Side-chain substitutions in a nanobody modelled against RaiA

The target is ribosome-associated translation inhibitor RaiA from an Alphaproteobacteria bacterium: MKDYFNIKATGKNIELGSFFQKYNLKKLSSVFLKYSANPISANTVLEKRNVFFKVKLDILIDNNIKFETLGRSKIATLALDEAVENISKRLRRHYRKIKNHRLLNNRIDNVKKDLVRFHLNS

The starting binder is a nanobody (VHH) of 116 residues: EVQLVESGGGQVETGGSLRLSCQASGSDFSTYRMAWFRQRPGKEREFVATIQPNDGRTTYGSSVKGRFTISRDNAKSTVYLQMNSLKPEDTAVYYCYALNEYEQSWGQGTQVTVSS

Predicted starting complex, target first:
């Protein structure tokens, strides 16, 4: 049972240390706590490429809401920070839509492959 | 580390009600987002309900919205799931889940069986 976590990180071509694992949990849980979202799964894949780290985040919120974001940096935690910021932008827009408040201007992330269909129907 | 123990499961007829409880042990219950998930036989675990630690905001899965209510009592370190108008498709093992910035934890689960 302890192996089944909603938030986890794995390495591709790299071993993850405990520091990155703890950093990943803190960054993602802070975002999810802020937005009343509960992850069904949040999978972080850290890959070392030639001159940079690449982070791929695959997030499933509720039964129907999926996000996929990317981050890249020469520093692994900063690559995660970028991917998490892209998730935060998507979640912020999503909550504005749910609450039917006056919306802040929507911002399109610079990552062109961020399109994720929203199906969170309250 | 937080430990979670669910209770209140059992067998009930269609249209009936049950109240699940999840007792947390450990410090800082008020900092946790608490949630219920369920796993139907042969199915993936699915989100049921969540309640925020700071403002008590709640969110529900579409299949249970309007029928289930999540609540919490920070003084008793307990989260509840009131399940009304139960249907056979609500038959599942129900799991309590806790999340804050430092840890995540699952309970062992409690069986709910809704008969025709």

Both chains are numbered sequentially, without an antibody numbering scheme. The site spans the target's N-terminal stretch around Tyr4 to Ile7, a helix running through Leu25 to Leu33, and the following loop and strand from Ser36 to Ile40. The nanobody meets it with all three CDRs and part of its framework. Binding was never measured, and every structure and outcome described here is a computational prediction. Each design is made from, and compared with, the best one so far, called the template.

1. L99D+Y102T alters CDR3, where Leu99 rests against target Ile7 and Ser29, and Tyr102 grazes target Leu25 and Lys26. Computed binding goes down sharply, and the starting sequence remains the template. No reliable complex emerges. Burying a carboxylate beside Ile7 is a plausible cause, although the loss of the tyrosine ring may contribute.

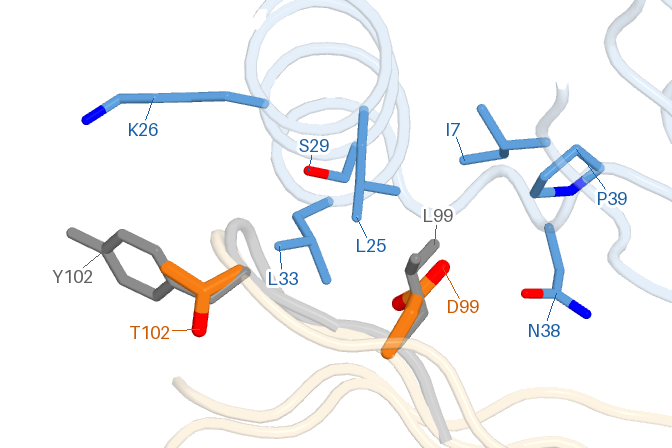
L99D+Y102T laid onto the template's pose near target Ile7, Leu25, Lys26 and Ser29, with old side chains gray, new ones orange and target residues blue. The close-ups each come from a single predicted structure, whose polar contacts are dashed; the text counts only contacts that most of the models share.

2. Y32L+Y102E replaces Tyr32 of CDR1, which has no stable contact with the target, and Tyr102, at the margin of target Leu25 and Lys26. The pair is predicted to be severely damaging and is set aside. The model cannot place this binder with confidence. Such sparse original contacts do not explain the loss, though either tyrosine might help to shape its own loop.

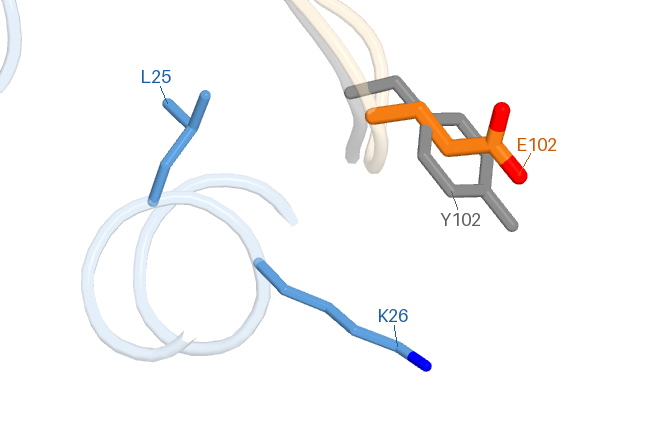
Y102E beside target Leu25 and Lys26.

3. Q104E changes a CDR3 glutamine that lies against target Phe5 and Ile7 and hydrogen-bonds to the backbone of Asn6 and Ile7. Predicted affinity falls steeply, so the template keeps Gln104. The binding mode becomes uncertain. Glutamate has nearly the same shape but is charged and lacks the amide hydrogens, which suggests that this stretch of target backbone needs a neutral partner able to donate as well as accept hydrogen bonds.

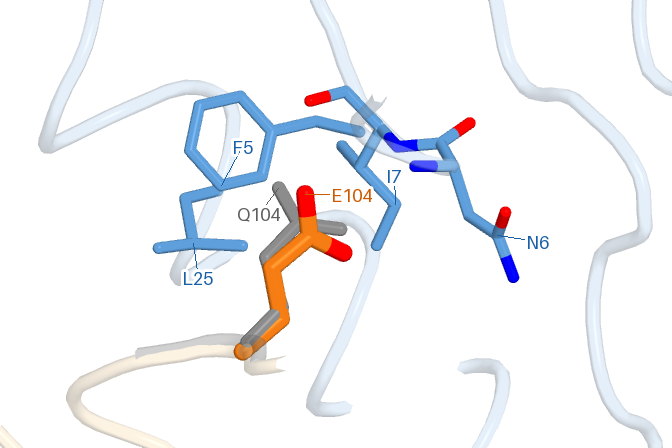
Q104E laid onto the template's pose, with target Phe5, Asn6, Ile7 and Leu25.

4. R33L acts on CDR1, where Arg33 hydrogen-bonds to the backbone of target Phe32 and Ala37 and leans on target Leu33, Ser36 and Asn38. The substitution is predicted to boost binding, and this design becomes the template. The new leucine makes only light contact with target Leu33, Ala37, Asn38 and Pro39. The arginine's hydrogen bonds may not have repaid the cost of fitting a long, charged side chain into this partly nonpolar spot.

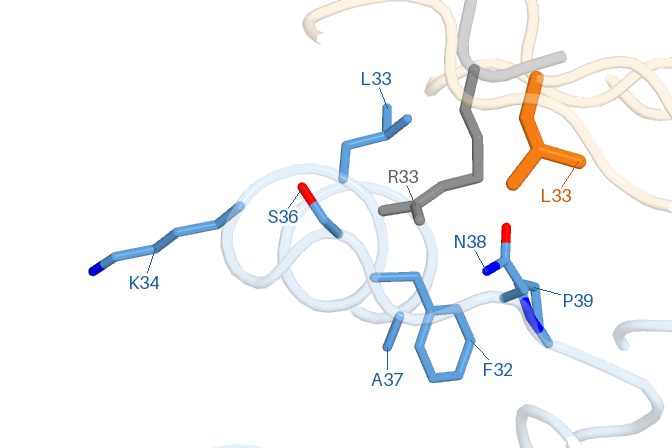
R33L among target Phe32, Leu33, Ser36, Ala37, Asn38 and Pro39.

5. R57L+Y97F combines substitutions at Arg57 of CDR2, hydrogen-bonded to the backbone of target Ser36, and Tyr97 of CDR3, which sits against target Asn6. The design underperforms in silico by a wide margin and is dropped. No dependable pose is found. A leucine side chain cannot form the arginine's hydrogen bond, and phenylalanine lacks the tyrosine hydroxyl, so either loss could be responsible.

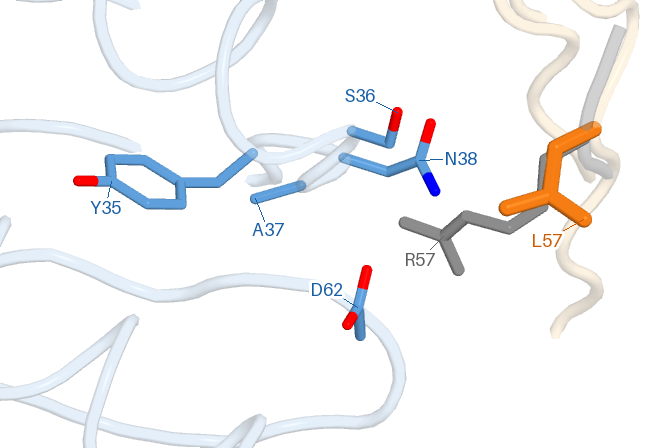
R57L laid onto the template's pose, near target Ser36, Ala37, Asn38 and Asp62.

6. Y97F+L99F places two phenylalanines in CDR3, in place of Tyr97, next to target Asn6, and Leu99, next to target Ile7 and Ser29. They are predicted to diminish binding greatly, and neither is kept. Phe97 now meets target Phe5, while Phe99 retains the leucine's partners and adds target Leu33. Binder Phe37 also gains contact with Phe5, and Gln52 bonds to the Ser36 backbone. However, binder Gln104 loses its bond to the Asn6 backbone and its packing against Ile7, and framework Trp106 loses its bond to the Tyr4 backbone. The added nonpolar contact appears to come at the expense of the hold on the target's N-terminal stretch.

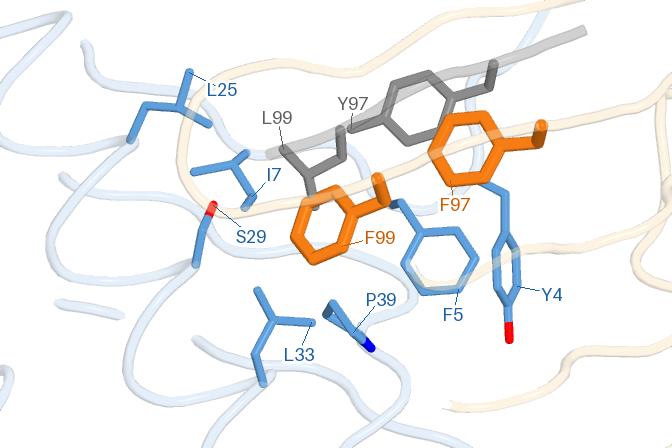
Y97F+L99F with target Tyr4, Phe5, Ile7, Ser29 and Leu33.

7. R57Q exchanges the CDR2 arginine that bonds to the backbone of target Ser36 for a shorter, neutral residue. Computed binding goes down, and Arg57 stays. Gln57 merely brushes Ser36, without the hydrogen bond. Polarity alone seems insufficient here, and the reach or charge of arginine probably matters.

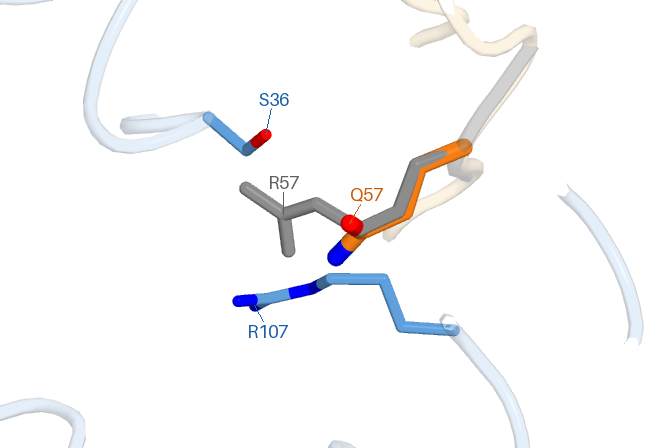
R57Q with target Ser36 and Arg107, the template binder laid onto the new pose.

8. P53I+L99H replaces Pro53 of CDR2, in contact with target Leu33, and Leu99 of CDR3, in contact with target Ile7 and Ser29. Predicted affinity falls a long way, leaving the template unchanged. The prediction settles on no trustworthy complex. Removing proline may loosen CDR2, and a polar imidazole may suit Ile7 poorly, but the two effects cannot be separated.

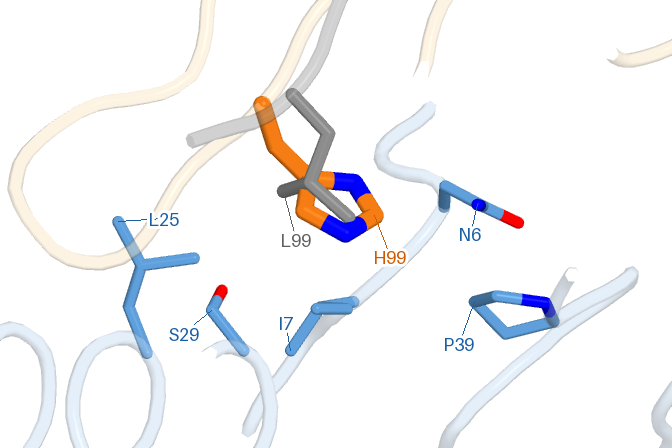
L99H near target Asn6, Ile7, Leu25, Ser29 and Pro39.

9. L99F+N100I changes adjacent CDR3 residues: Leu99, nestled against target Ile7 and Ser29, and Asn100, whose backbone hydrogen-bonds to Ser29. The combination is predicted to be highly damaging and is discarded. The binder's placement is again unresolved. Phenylalanine may crowd the leucine's space, and β-branched isoleucine may disfavor the backbone shape that asparagine allows. Every design that replaces Leu99 has fared badly, though always with a second substitution present.

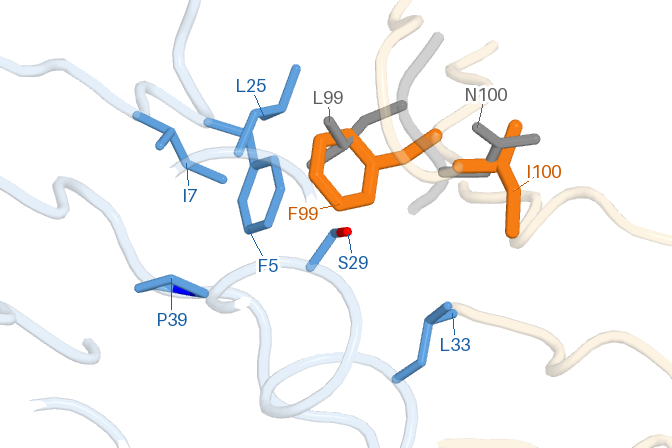
L99F+N100I with target Phe5, Ile7, Leu25, Ser29 and Leu33.

10. T58K+Y97W involves Thr58 of CDR2, which makes no lasting target contact, and Tyr97 of CDR3, which rests on target Asn6. This design outperforms the template in silico and replaces it. Trp97 spans target Asn6, Ile7 and Pro39, whereas Lys58 only skims Asn38. Binder Gln52 also gains a hydrogen bond to the backbone of target Phe32 and contact with Asn38. The larger indole plausibly fills the space between the N-terminal stretch and the loop, although neither substitution is tested alone.

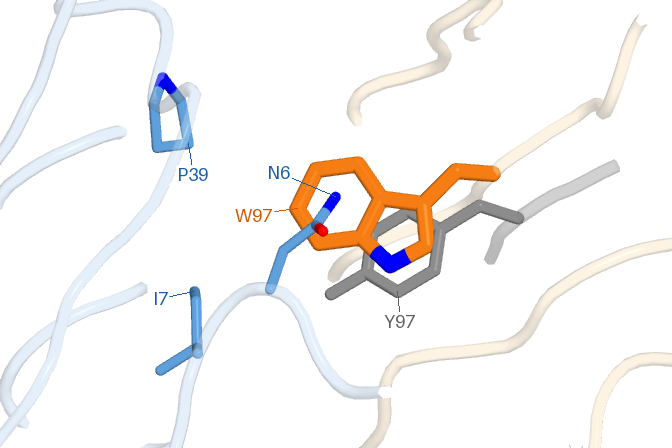
Y97W with target Asn6, Ile7 and Pro39.

11. D55N removes the charge from a CDR2 aspartate that hydrogen-bonds to target Ser36. Predicted affinity rises, and Asn55 is carried forward. The bond to Ser36 persists, and the neighboring binder Asn54 gains one to the backbone of target Leu33. A neutral amide may provide the same interaction at a lower cost of shedding water.

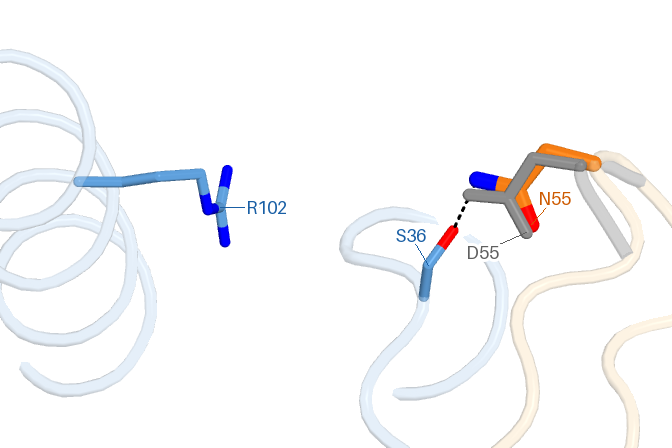
D55N with target Ser36 and Arg102.

12. L33R+P53L restores arginine in CDR1, where binder Leu33 now lies against target Pro39, and replaces Pro53 of CDR2, which contacts target Leu33. Computed binding drops heavily, and the template stands. Arg33 hydrogen-bonds to target Asn38 and the backbone of Phe32 and Ala37, while binder Gln52 loses its bonds to exactly those partners. Leu53 finds no consistent contact. Arginine and glutamine thus seem to compete for one polar site, and the missing proline may add to the loss.

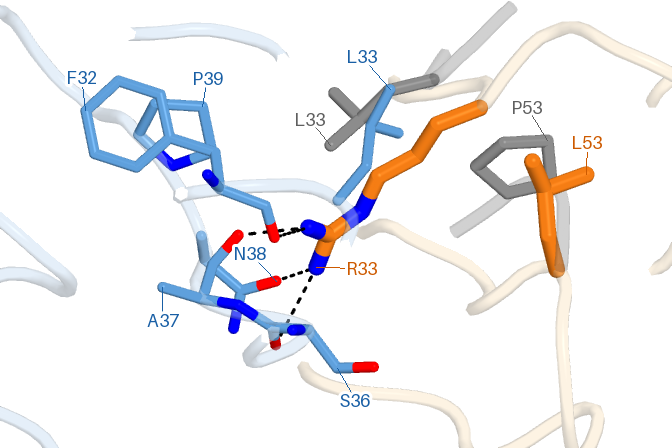
L33R+P53L with target Phe32, Leu33, Ala37, Asn38 and Pro39.

13. Q52H changes the CDR2 glutamine that hydrogen-bonds to target Asn38 and the backbone of Phe32 and Ala37, and also touches Ser36. It is predicted to diminish binding strongly, so Gln52 is retained. His52 keeps the bond to Phe32 and lies against target Leu33, Ser36 and Ala37, but the bonds to Ala37 and Asn38 disappear. Binder Trp97 also loses contact with target Pro39. The rigid ring probably cannot match the geometry of the flexible amide.

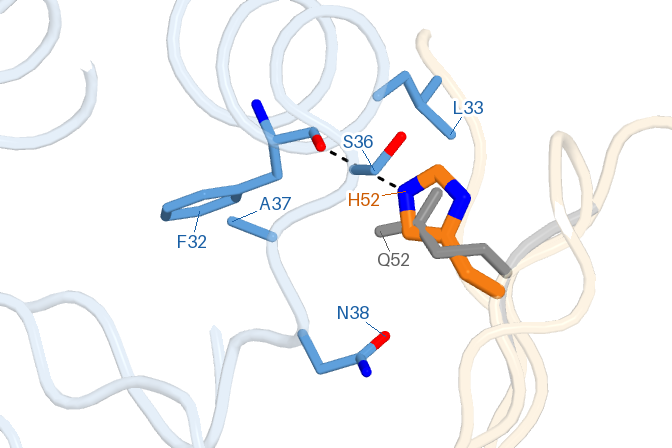
Q52H with target Phe32, Leu33, Ser36, Ala37 and Asn38.

14. Q52K+R57K puts lysine at two CDR2 positions. Gln52 bonds to target Phe32, Ala37 and Asn38, while Arg57 bonds to the Ser36 backbone and, in this template, forms a salt bridge with target Asp62. The design underperforms in silico and is not adopted. Lys52 bonds instead to the backbone of target Leu33, Lys34 and Tyr35, and Lys57 simply rests against Ser36, with no salt bridge. Binder Asn54 and Asn55 lose their hydrogen bonds, binder Leu33 trades target Pro39 for target Leu33, and Trp97 and Leu99 pick up target Phe32. The interface appears to rearrange, with positive charge alone failing to replace the original network.

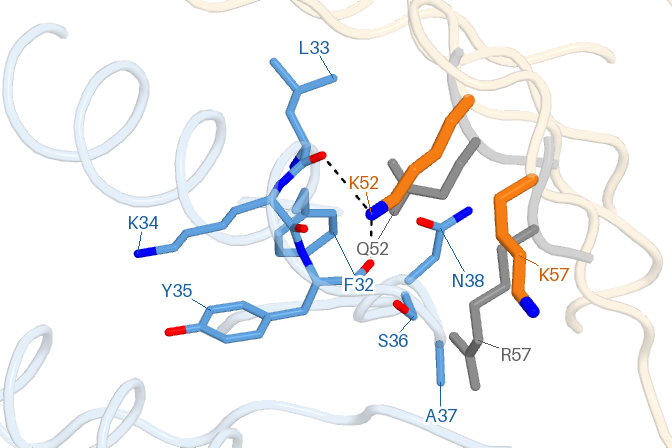
Q52K+R57K beside the target segment from Phe32 to Asn38.

15. T50A+N54K modifies CDR2 at Thr50, which abuts target Asn38, and Asn54, which hydrogen-bonds to the backbone of target Leu33. The pair is predicted to be advantageous and enters the template. Ala50 still touches Asn38, Lys54 has no regular partner, and binder Arg57 gains contact with target Tyr95. The smaller alanine may let CDR2 settle closer, but the contacts do not show which substitution helps. The Asn54 hydrogen bond appears dispensable.

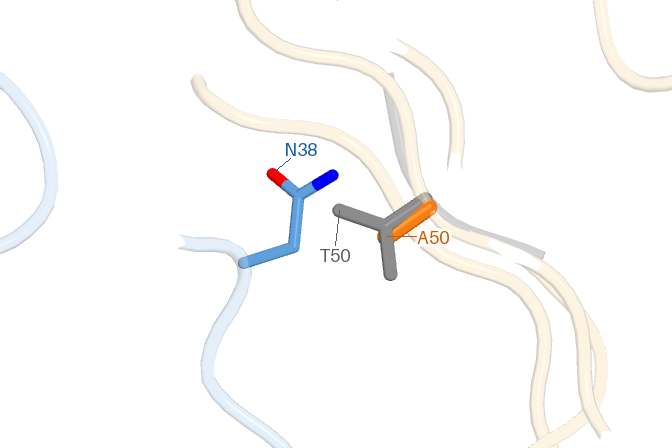
T50A next to target Asn38.

16. Y102Q replaces the CDR3 tyrosine that lightly touches target Leu25 and Lys26. It is predicted to be tolerated, with binding essentially unchanged, and the template keeps Tyr102. Gln102 grazes only Leu25, which binder Gln104 now also contacts. The ring therefore seems unnecessary here. This hints that the losses in designs 1 and 2 arise from the accompanying substitutions or from threonine and glutamate specifically.

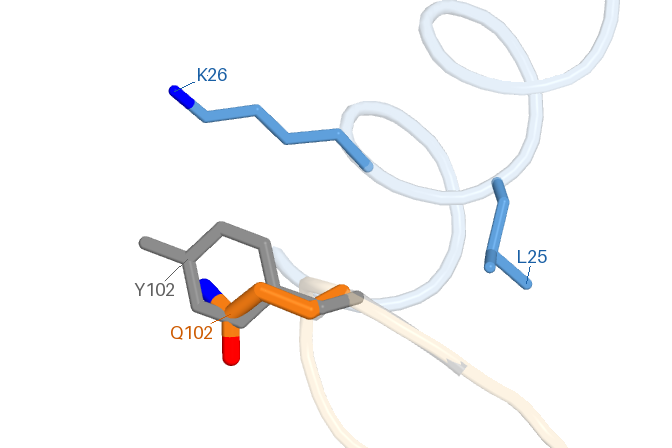
Y102Q beside target Leu25 and Lys26.

The best design overall is design 15, which carries R33L+T50A+N54K+D55N+T58K+Y97W. It far outperforms the starting nanobody in silico, and its interface is predicted with confidence. Its sequence is: EVQLVESGGGQVETGGSLRLSCQASGSDFSTYLMAWFRQRPGKEREFVAAIQPKNGRKTYGSSVKGRFTISRDNAKSTVYLQMNSLKPEDTAVYYCWALNEYEQSWGQGTQVTVSS

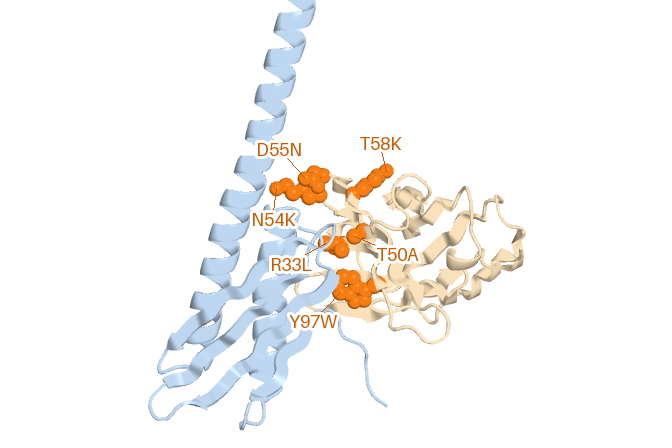
The whole final complex, with the target pale blue, the binder pale orange and side chains that differ from the start as orange spheres.

Along the target's N-terminal stretch, the predictions favor backbone hydrogen bonds supported by nonpolar packing. Binder Gln104 supplies a neutral amide for Asn6 and Ile7, Trp106 holds Tyr4, and Leu99 fits between Ile7 and Ser29. A large indole at position 97, introduced together with Lys58, extends this surface to Pro39. Binder Asn100 and Glu101 bond to Ser29 and Ser30 on the helix, and framework Phe37 and Phe47 cover Ile40, although only Asn100 among these is varied.

Around the target's Ser36 to Pro39 loop, the predictions favor precisely placed polar groups with compact neighbors. Binder Gln52 serves Phe32, Ala37 and Asn38, neutral Asn55 serves Ser36, and Arg57 reaches Ser36, Asp62 and Tyr95. Leucine suits binder position 33, alanine is accommodated at 50, and Pro53 is best left against target Leu33. Positions 54 and 102 appear more permissive.

The predictions argue against acidic residues at binder positions 55 and 104, arginine at 33, histidine at 52 and shorter side chains at 57. On the weaker evidence of paired substitutions, they also disfavor lysine at 52, phenylalanine at 97, and replacement of Pro53 or Leu99. New contacts tend not to raise predicted affinity when they displace the hydrogen bonds made by Gln52 or Gln104.